User: What is the target, and where does the antibody sit on it?

Expert: It is a bacterial clan AA aspartic protease, possibly just one domain. The site is mostly strands, mixing hydrophobic side chains with exposed backbone, and is bordered by charged loops and helices. Every structure and binding outcome here is a computed prediction, with no laboratory measurement behind it.

User: The target sequence is: MQGIIDKNLVPKIQGVFVVGRKNWIPLDTVLDTGFNDEFCLPRKYFDECDLRFVGTDKYVLANGATVTEAIYLGTIVIDNTLLTALVSLTDDHKALIGTRLLDGKIATLDFKTYEVIVEE

The starting antibody Fv is: VH: QVQLVQSGAEVKKPGASVKVSCKASGYTFTSYVINWVRQAPGQGLEWMGWIYPNRGRTNYAQKVQGRVTMTADTSTSTAYMDLRSLRSDDTAVYYCARQDSFGSSSSSTFKSVWGQGTTVTVSS VL: DIVMTQTPLSLSVTPGQPASISCKSSQSLDHEGGITLLYWYLQKPGQPPQLLIYEASNRYSGVPDRFSGSGSGTDFTLKISRVEAEDVGIYYCMQALEHPRTFGQGTKVEIK

Computed backbone of the complex, before any changes:
């Protein structure tokens, strides 16, 4: 995976898509080390994709509140390669790559050159 | 042909552990979640949890949380359920089942696949 | 947890006659996209459960059209228009909306 650190200092991965029923949908995608699952998809794309419902999971927020979140299986494209992944939904317009997709890899965030590189 | 084949029956004493295997064939193992469901003698069905084999993500029913570990070996297309600190009320038939496909637009190929079941008897 | 309540728990039916099984959930099973996450299974003696109806009303592949499912929200019904000998077993409703997934108590269907 390759990408950039944008002008707001957000690490982004380029060339990420979700596979929709008609086409690949390009995603504005953040590499988020605080997201400890696989992938998070903007909800606005839900009806364009064949996401397979898996179930729910519960998370406890920093303020002690519990959030119940739906989990799906979907297909994303990274490095022109199809990847079946666990997908949750967000009301934000940005997608997330979480740490479960980084496990076993080396992620380099270079805030001098503004490059993001994820290597095997 | 899509198939799940489970390991054979087991007899255990209280406090022991059991590991049930579930070998998948006829489909892409890493594209589906595997659920584990058990059934005590003369009782209904009880969901235990699921695993996504590709990267090992799990979700466990609270009733067995802390005693169960679900794993998968993608090189052999085999899922495992390890239940520890066995009690007599863990006596049941244990099933693995491939997660049914659900979609926002519904797929034309909905397929339900269950293993044959593995009887685990816990007696002192 | 979502509680699933089946009635009746036992049913004895003359061959060729209709049967009806009720399933009620403790909360709505309606999900996004107009999908209701309610499933009906038949467990024949000595066999694993087999799917009959998915998403409240859709017959699974190979299921005879004498089986029909209906309902939404919290109230669901499985109907068998003409019970046959091969229909003997225990019928379960299941919700797939929330974890833990939960089943009804089962309805045992027997032939008179």
């Amino acid at each position: 995976m390759q990408g950039i650190i944008d002008k707001n200092l957000v690490p982004k991965i380029q060339g990420v898509f979700v596979v929709g029923r008609k086409n690949w949908i390009p995603l504005d995608t953040v590499l988020d080390t605080g997201f400890n699952d696989e992938f998070c998809l903007p909800r606005k794309y839900f009806d364009e994709c064949d996401l397979r419902f898996v179930g729910t999971d519960k998370y406890v927020l920093a303020n002690g509140a519990t959030v119940t979140e739906a989990i799906y299986l979907g297909t994303i494209v990274i490095d022109n390669t199809l990847l079946t992944a666990l997908v949750s939904l967000t009301d934000d317009h940005k997608a997330l790559i979480g740490t479960r997709l980084l496990d076993g890899k080396i992620a380099t965030l270079d805030f001098k050159t503004y490059e993001v590189i994820v290597e095997e | 042909q899509v198939q799940l084949v489970q390991s054979g029956a087991e007899v255990k004493k209280p406090g022991a552990s059991v590991k049930v295997s579930c070998k998948a064939s006829g489909y892409t193992f890493t594209s589906y979640v595997i659920n584990w469901v058990r059934q005590a003698p003369g009782q209904g069905l009880e969901w235990m949890g699921w695993i996504y084999p590709n990267r090992g993500r799990t979700n466990y029913a609270q009733k067995v949380q802390g005693r169960v570990t679900m794993t998968a070996d993608t090189s052999t297309s085999t899922a495992y359920m390890d239940l520890r600190s066995l009690r007599s009320d863990d006596t049941a038939v244990y099933y693995c089942a491939r997660q049914d496909s659900f979609g926002s637009s519904s797929s034309s190929t909905f397929k339900s696949v269950w293993g044959q079941g593995t009887t685990v008897t816990v007696s002192s | 947890d979502i509680v699933m309540t089946q009635t009746p728990l036992s049913l004895s039916v003359t061959p060729g006659q209709p049967a009806s099984i009720s399933c009620k959930s403790s909360q709505s099973l309606d999900h996004e996209g107009g999908i209701t996450l309610l499933y009906w299974y038949l467990q024949k003696p000595g066999q694993p459960p087999q799917l009959l109806i998915y998403e409240a009303s859709n017959r699974y592949s190979g299921v005879p059209d004498r089986f029909s499912g209906s309902g939404s929200g919290t109230d669901f019904t499985l109907k068998i228009s003409r019970v046959e000998a091969e229909d003997v077993g225990i019928y379960y409703c299941m919700q797939a909306l929330e974890h833990p997934r939960t089943f009804g108590q089962g309805t045992k269907v027997e032939i008179k």

How do they meet?

Expert: Numbering runs sequentially along each chain. VH CDR-H3 lies against the target strand around F53. CDR-H2 covers target V54, L73 and L86 and reaches the acidic D37, E38 and D57. VL touches target F53, T56, Y72 and R43. Each trial is compared with the template, the best design so far.

User: In the first trial, do VH Y52W and R55N, in CDR-H2, reduce predicted binding?

Expert: Yes, sharply, and the template stays. VH Y52 rests on target L73 and L86, VH R55 forms a salt bridge with target E38, and both hydrogen-bond to the target T84 backbone. The variant has no reliable pose. Added bulk or lost charge could be responsible, but the swaps cannot be separated.

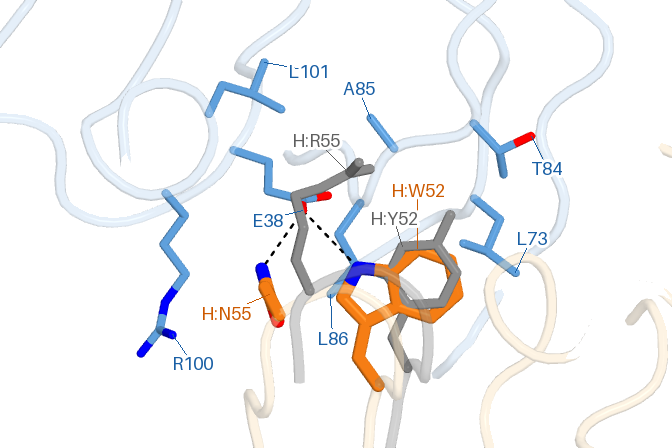
VH Y52W and R55N near target E38, L73, T84 and L86, with old side chains gray, new ones orange and target residues blue. Dashes in these pictures mark polar contacts in a single prediction; the text counts only contacts that most of the models share.

User: With VH G103S, in CDR-H3, does the binder become less sticky?

Expert: No, it is predicted to be stickier, and becomes the template. The glycine only grazes target L51 and R52, whereas serine hydrogen-bonds to target D50. That small polar addition may outweigh the backbone hydrogen bonds lost by VH N59 and VL R101.

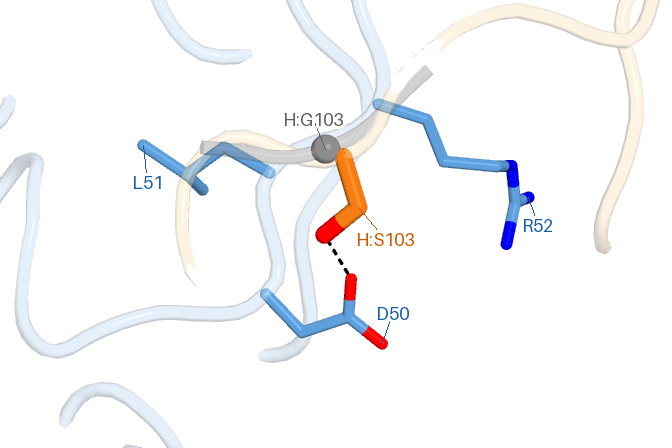
VH G103S beside target D50, L51 and R52.

User: Would trading the template for the VL H31F variant improve our hit?

Expert: No, it is a lateral change in the predictions, so histidine stays. This CDR-L1 residue lies against target F53 and hydrogen-bonds to target Y72. Phenylalanine keeps only the packing, suggesting that a ring can suffice.

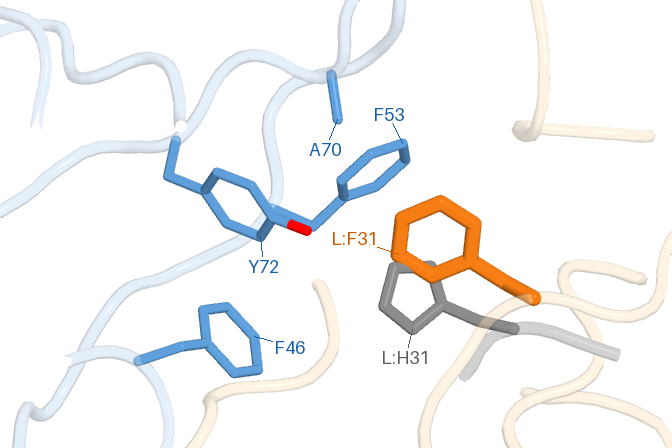
VL H31F among target F46, F53 and Y72.

User: Should I expect VH N54H with S105I to boost binding?

Expert: No, expect a decline, so neither is kept. VH position 54 skims target L83 and T84 either way. In CDR-H3, VH S105 hydrogen-bonds to the backbone of target C49 and D50, while isoleucine just leans on them and on target R21. A greasy side chain may suit this polar loop poorly, though the histidine could also contribute.

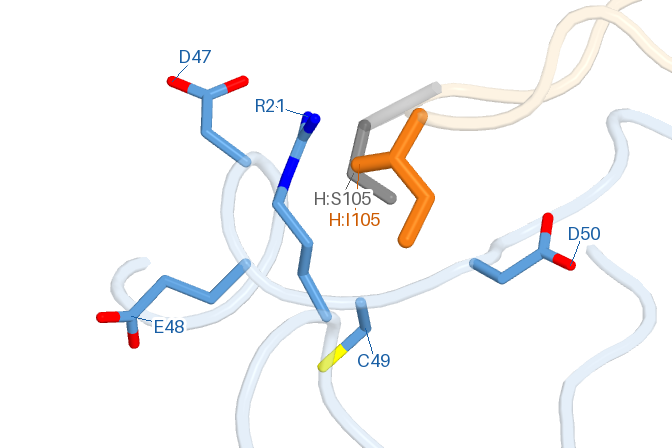
VH S105I near target R21, C49 and D50.

User: Is VL H31P bad news for binding?

Expert: Yes, very bad news in the model, and it is dropped. Proline holds no stable contact with the target, losing both F53 and Y72, and VH Y32 and Y52 lose contacts too. Since phenylalanine is tolerated, the likely cause is the missing aromatic ring or a distorted loop.

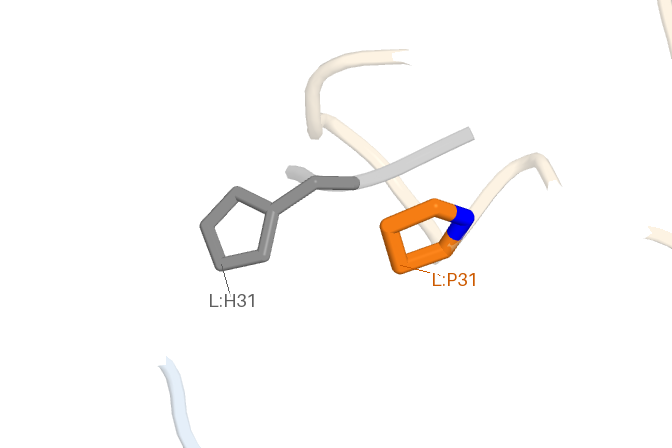
VL H31P, with the old binder laid onto the new pose.

User: Is VH Y32R with S105D an improvement or a regression?

Expert: Neither; predicted binding is on par, and the template stands. In CDR-H1, arginine keeps the tyrosine's packing on target R52 but brings like charges together. The aspartate trades serine's backbone hydrogen bonds for a salt bridge to target R21, while sitting close to the negative target D50. Gains and penalties may cancel.

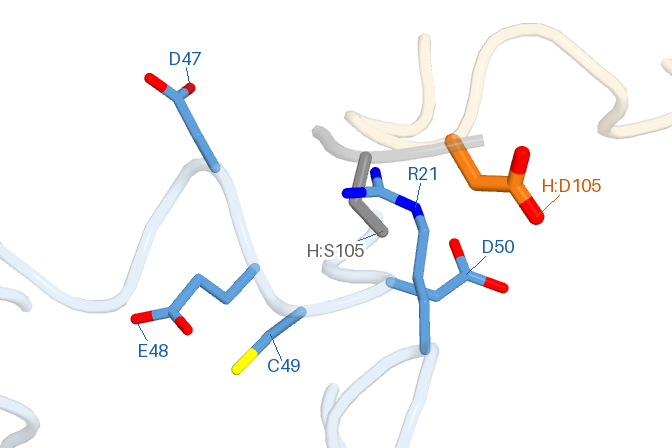
VH S105D near target R21, C49 and D50.

User: Does VH S101L, in CDR-H3, reduce binding?

Expert: No, it increases predicted binding and gives the new template. Serine touches target F53 and hydrogen-bonds to its backbone. Leucine gives up that bond but covers both target F53 and V54, and burying this hydrophobic patch is probably worth more.

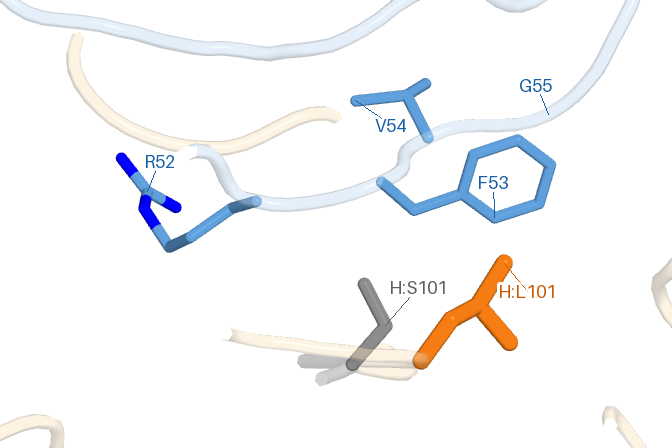
VH S101L against target F53 and V54.

User: Does VH F102Y, next door, make the binder less sticky?

Expert: No, it is modelled as equally sticky, so phenylalanine remains. Both rings lie on target F53, and both residues pair with it backbone to backbone. The added hydroxyl finds no evident partner.

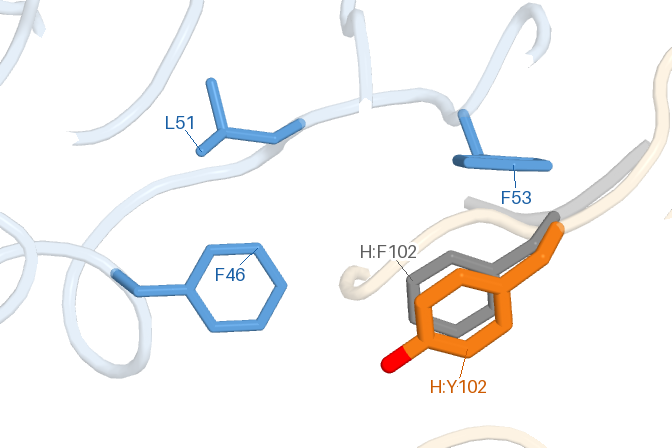
VH F102Y beside target F46, L51 and F53.

User: Would moving to VH Y52N improve our hit?

Expert: No, it is a major predicted setback and is discarded. Tyrosine spans target E38, L73, T84 and L86 and hydrogen-bonds to the T84 backbone. With asparagine, no dependable pose emerges. A short polar amide may be a poor match for those leucines.

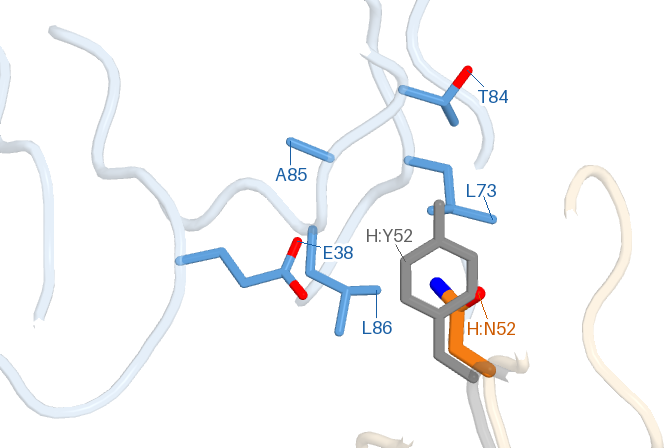
VH Y52N laid onto the earlier design's pose, near target E38, L73, T84 and L86.

User: Should I expect a boost from VH N54A with S104T?

Expert: Yes, a boost is predicted, and both enter the template. VH N54 only brushes target T84, and alanine makes no lasting contact. In CDR-H3, threonine keeps serine's hydrogen bonds to the target C49 and L51 backbone, adds packing on target F46, and bonds to target R21 through its own backbone. This trial cannot credit either swap alone.

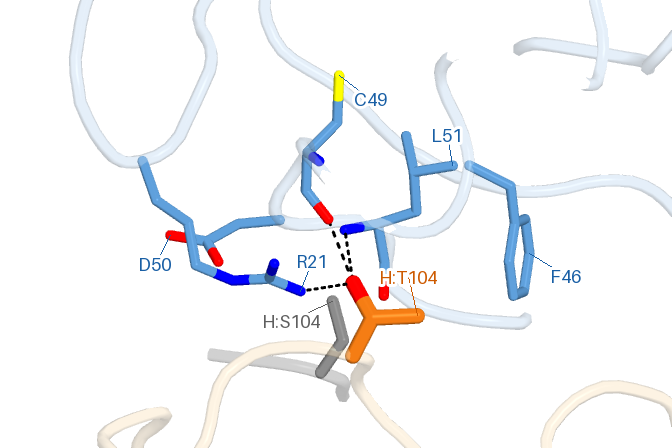
VH S104T among target R21, F46, C49 and L51.

User: Is VH Y52T with VL L37I bad news?

Expert: Neither good nor bad in the predictions, so the template holds. Threonine hardly reaches target E38, L73 and L86 and loses the T84 hydrogen bond. In CDR-L1, isoleucine sits on target F53 as leucine does. New contacts from VL L97 and E98 to target T56 may compensate. Tyrosine is thus not indispensable, though the contacts do not clearly explain why threonine is tolerated here and asparagine is not.

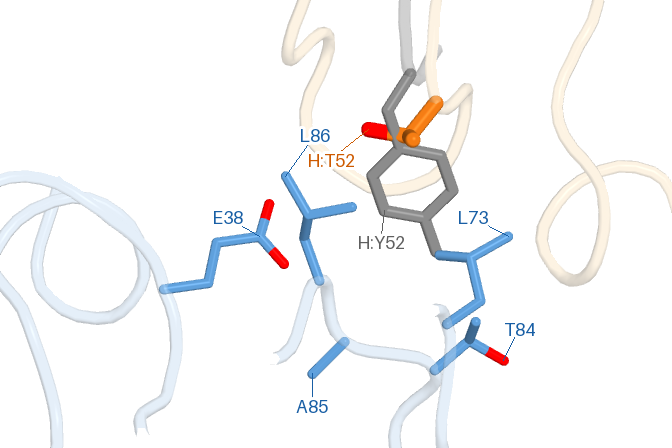
VH Y52T near target E38, L73, T84 and L86.

User: Is reverting with VH T104S an improvement or a regression?

Expert: Neither; it is computed to perform on par, and threonine stays. Serine loses target F46 and R21 but keeps the bonds to the C49 and L51 backbone. The methyl group therefore seems dispensable. The earlier gain may owe more to VH N54A, although no contact accounts for that.

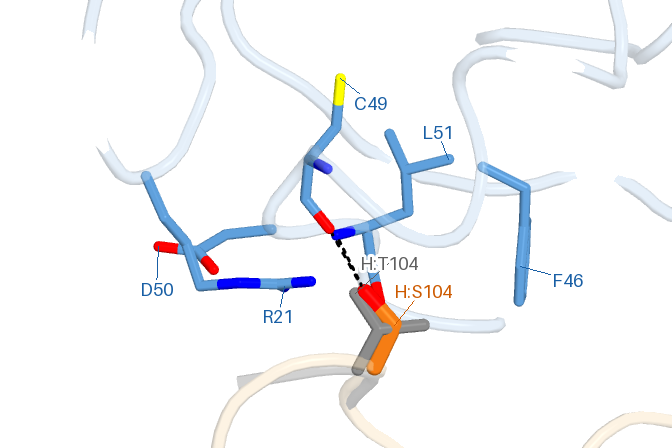
VH T104S among target R21, F46, C49 and L51.

User: Does VL P100G, in CDR-L3, reduce binding?

Expert: No, predicted binding holds, and the template is unchanged. Neither residue keeps in touch with the target, and the small contact shifts elsewhere appear to matter little.

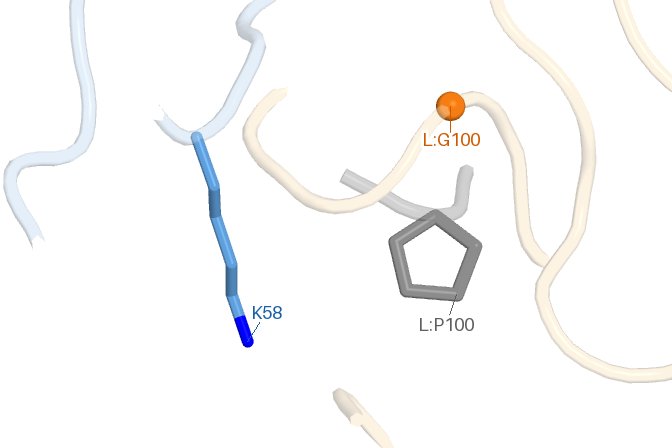
VL P100G near target K58.

User: With VH R57M and VL A96L, does the binder become less sticky?

Expert: Yes, far less sticky in the model, so both are left out. In CDR-H2, VH R57 forms salt bridges with target D37 and D57, despite nearby target R100. Methionine packs in the same area but cannot pair charges. In CDR-L3, leucine presses on target F53, which alanine scarcely meets, while VH L101 and VL L37 lose their hold on it. Lost salt bridges, crowding or both could be the cause.

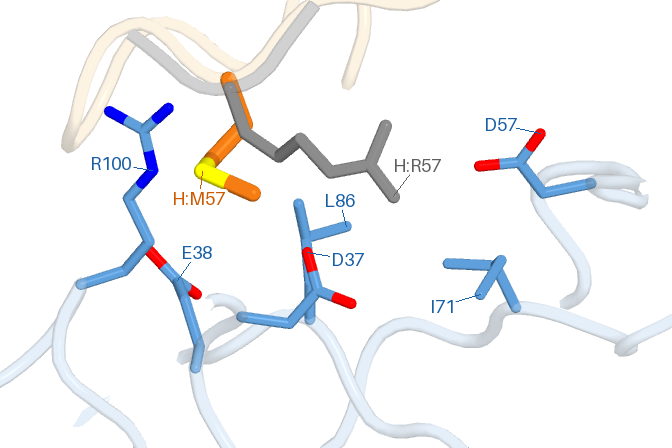
VH R57M near target D37, E38, D57, L86 and R100.

User: Would adopting VH S31L with Y32R improve our hit?

Expert: No, the prediction is a large setback, and the template stays. The VH S31 backbone hydrogen-bonds to target R52, whereas leucine loses that bond and touches target T84. Arginine again puts a positive charge against target R52. Since VH Y32R is tolerated alongside S105D, suspicion falls on the leucine or the combination, though the templates differ.

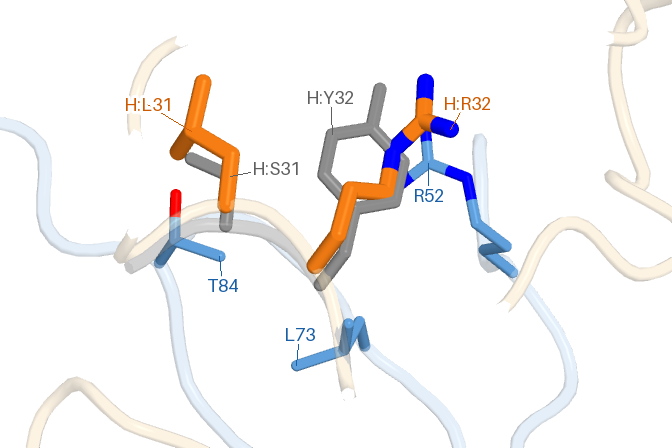
VH S31L and Y32R near target R52, L73 and T84.

User: Which design is best overall?

Expert: The one carrying VH N54A, S101L, G103S and S104T. It is predicted to bind far better than the start, with a confidently modelled interface.

Its sequence is: VH: QVQLVQSGAEVKKPGASVKVSCKASGYTFTSYVINWVRQAPGQGLEWMGWIYPARGRTNYAQKVQGRVTMTADTSTSTAYMDLRSLRSDDTAVYYCARQDLFSTSSSSTFKSVWGQGTTVTVSS VL: DIVMTQTPLSLSVTPGQPASISCKSSQSLDHEGGITLLYWYLQKPGQPPQLLIYEASNRYSGVPDRFSGSGSGTDFTLKISRVEAEDVGIYYCMQALEHPRTFGQGTKVEIK

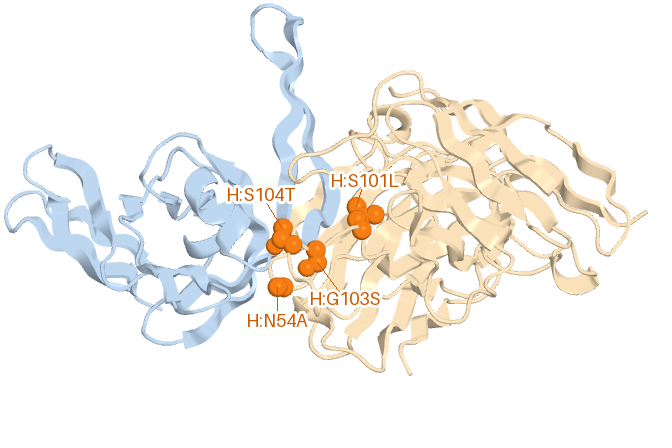
The whole final complex, with the target pale blue, the binder pale orange and side chains that differ from the start as orange spheres.

User: What does this target want from a binder?

Expert: The predictions favor hydrophobic cover on target F53 and V54: leucine at VH 101, an aromatic ring at VH 102 and VL 31, and leucine or isoleucine at VL 37. Along target C49 to L51, they favor small hydroxyl side chains at VH 103 to 105, with serine or threonine equally suitable at 104.

In CDR-H2, they support keeping VH R55 and R57 opposite target E38, D37 and D57, though neither is tested alone. Tyrosine at VH 52 is the best-supported cover for target L73 and L86, and VH 54 can be small.

They disfavor proline at VL 31 and asparagine at VH 52. On the weaker evidence of paired swaps, they also caution against extra bulk at VH 31, 52, 54 and 105, and against crowding target F53 from VL 96.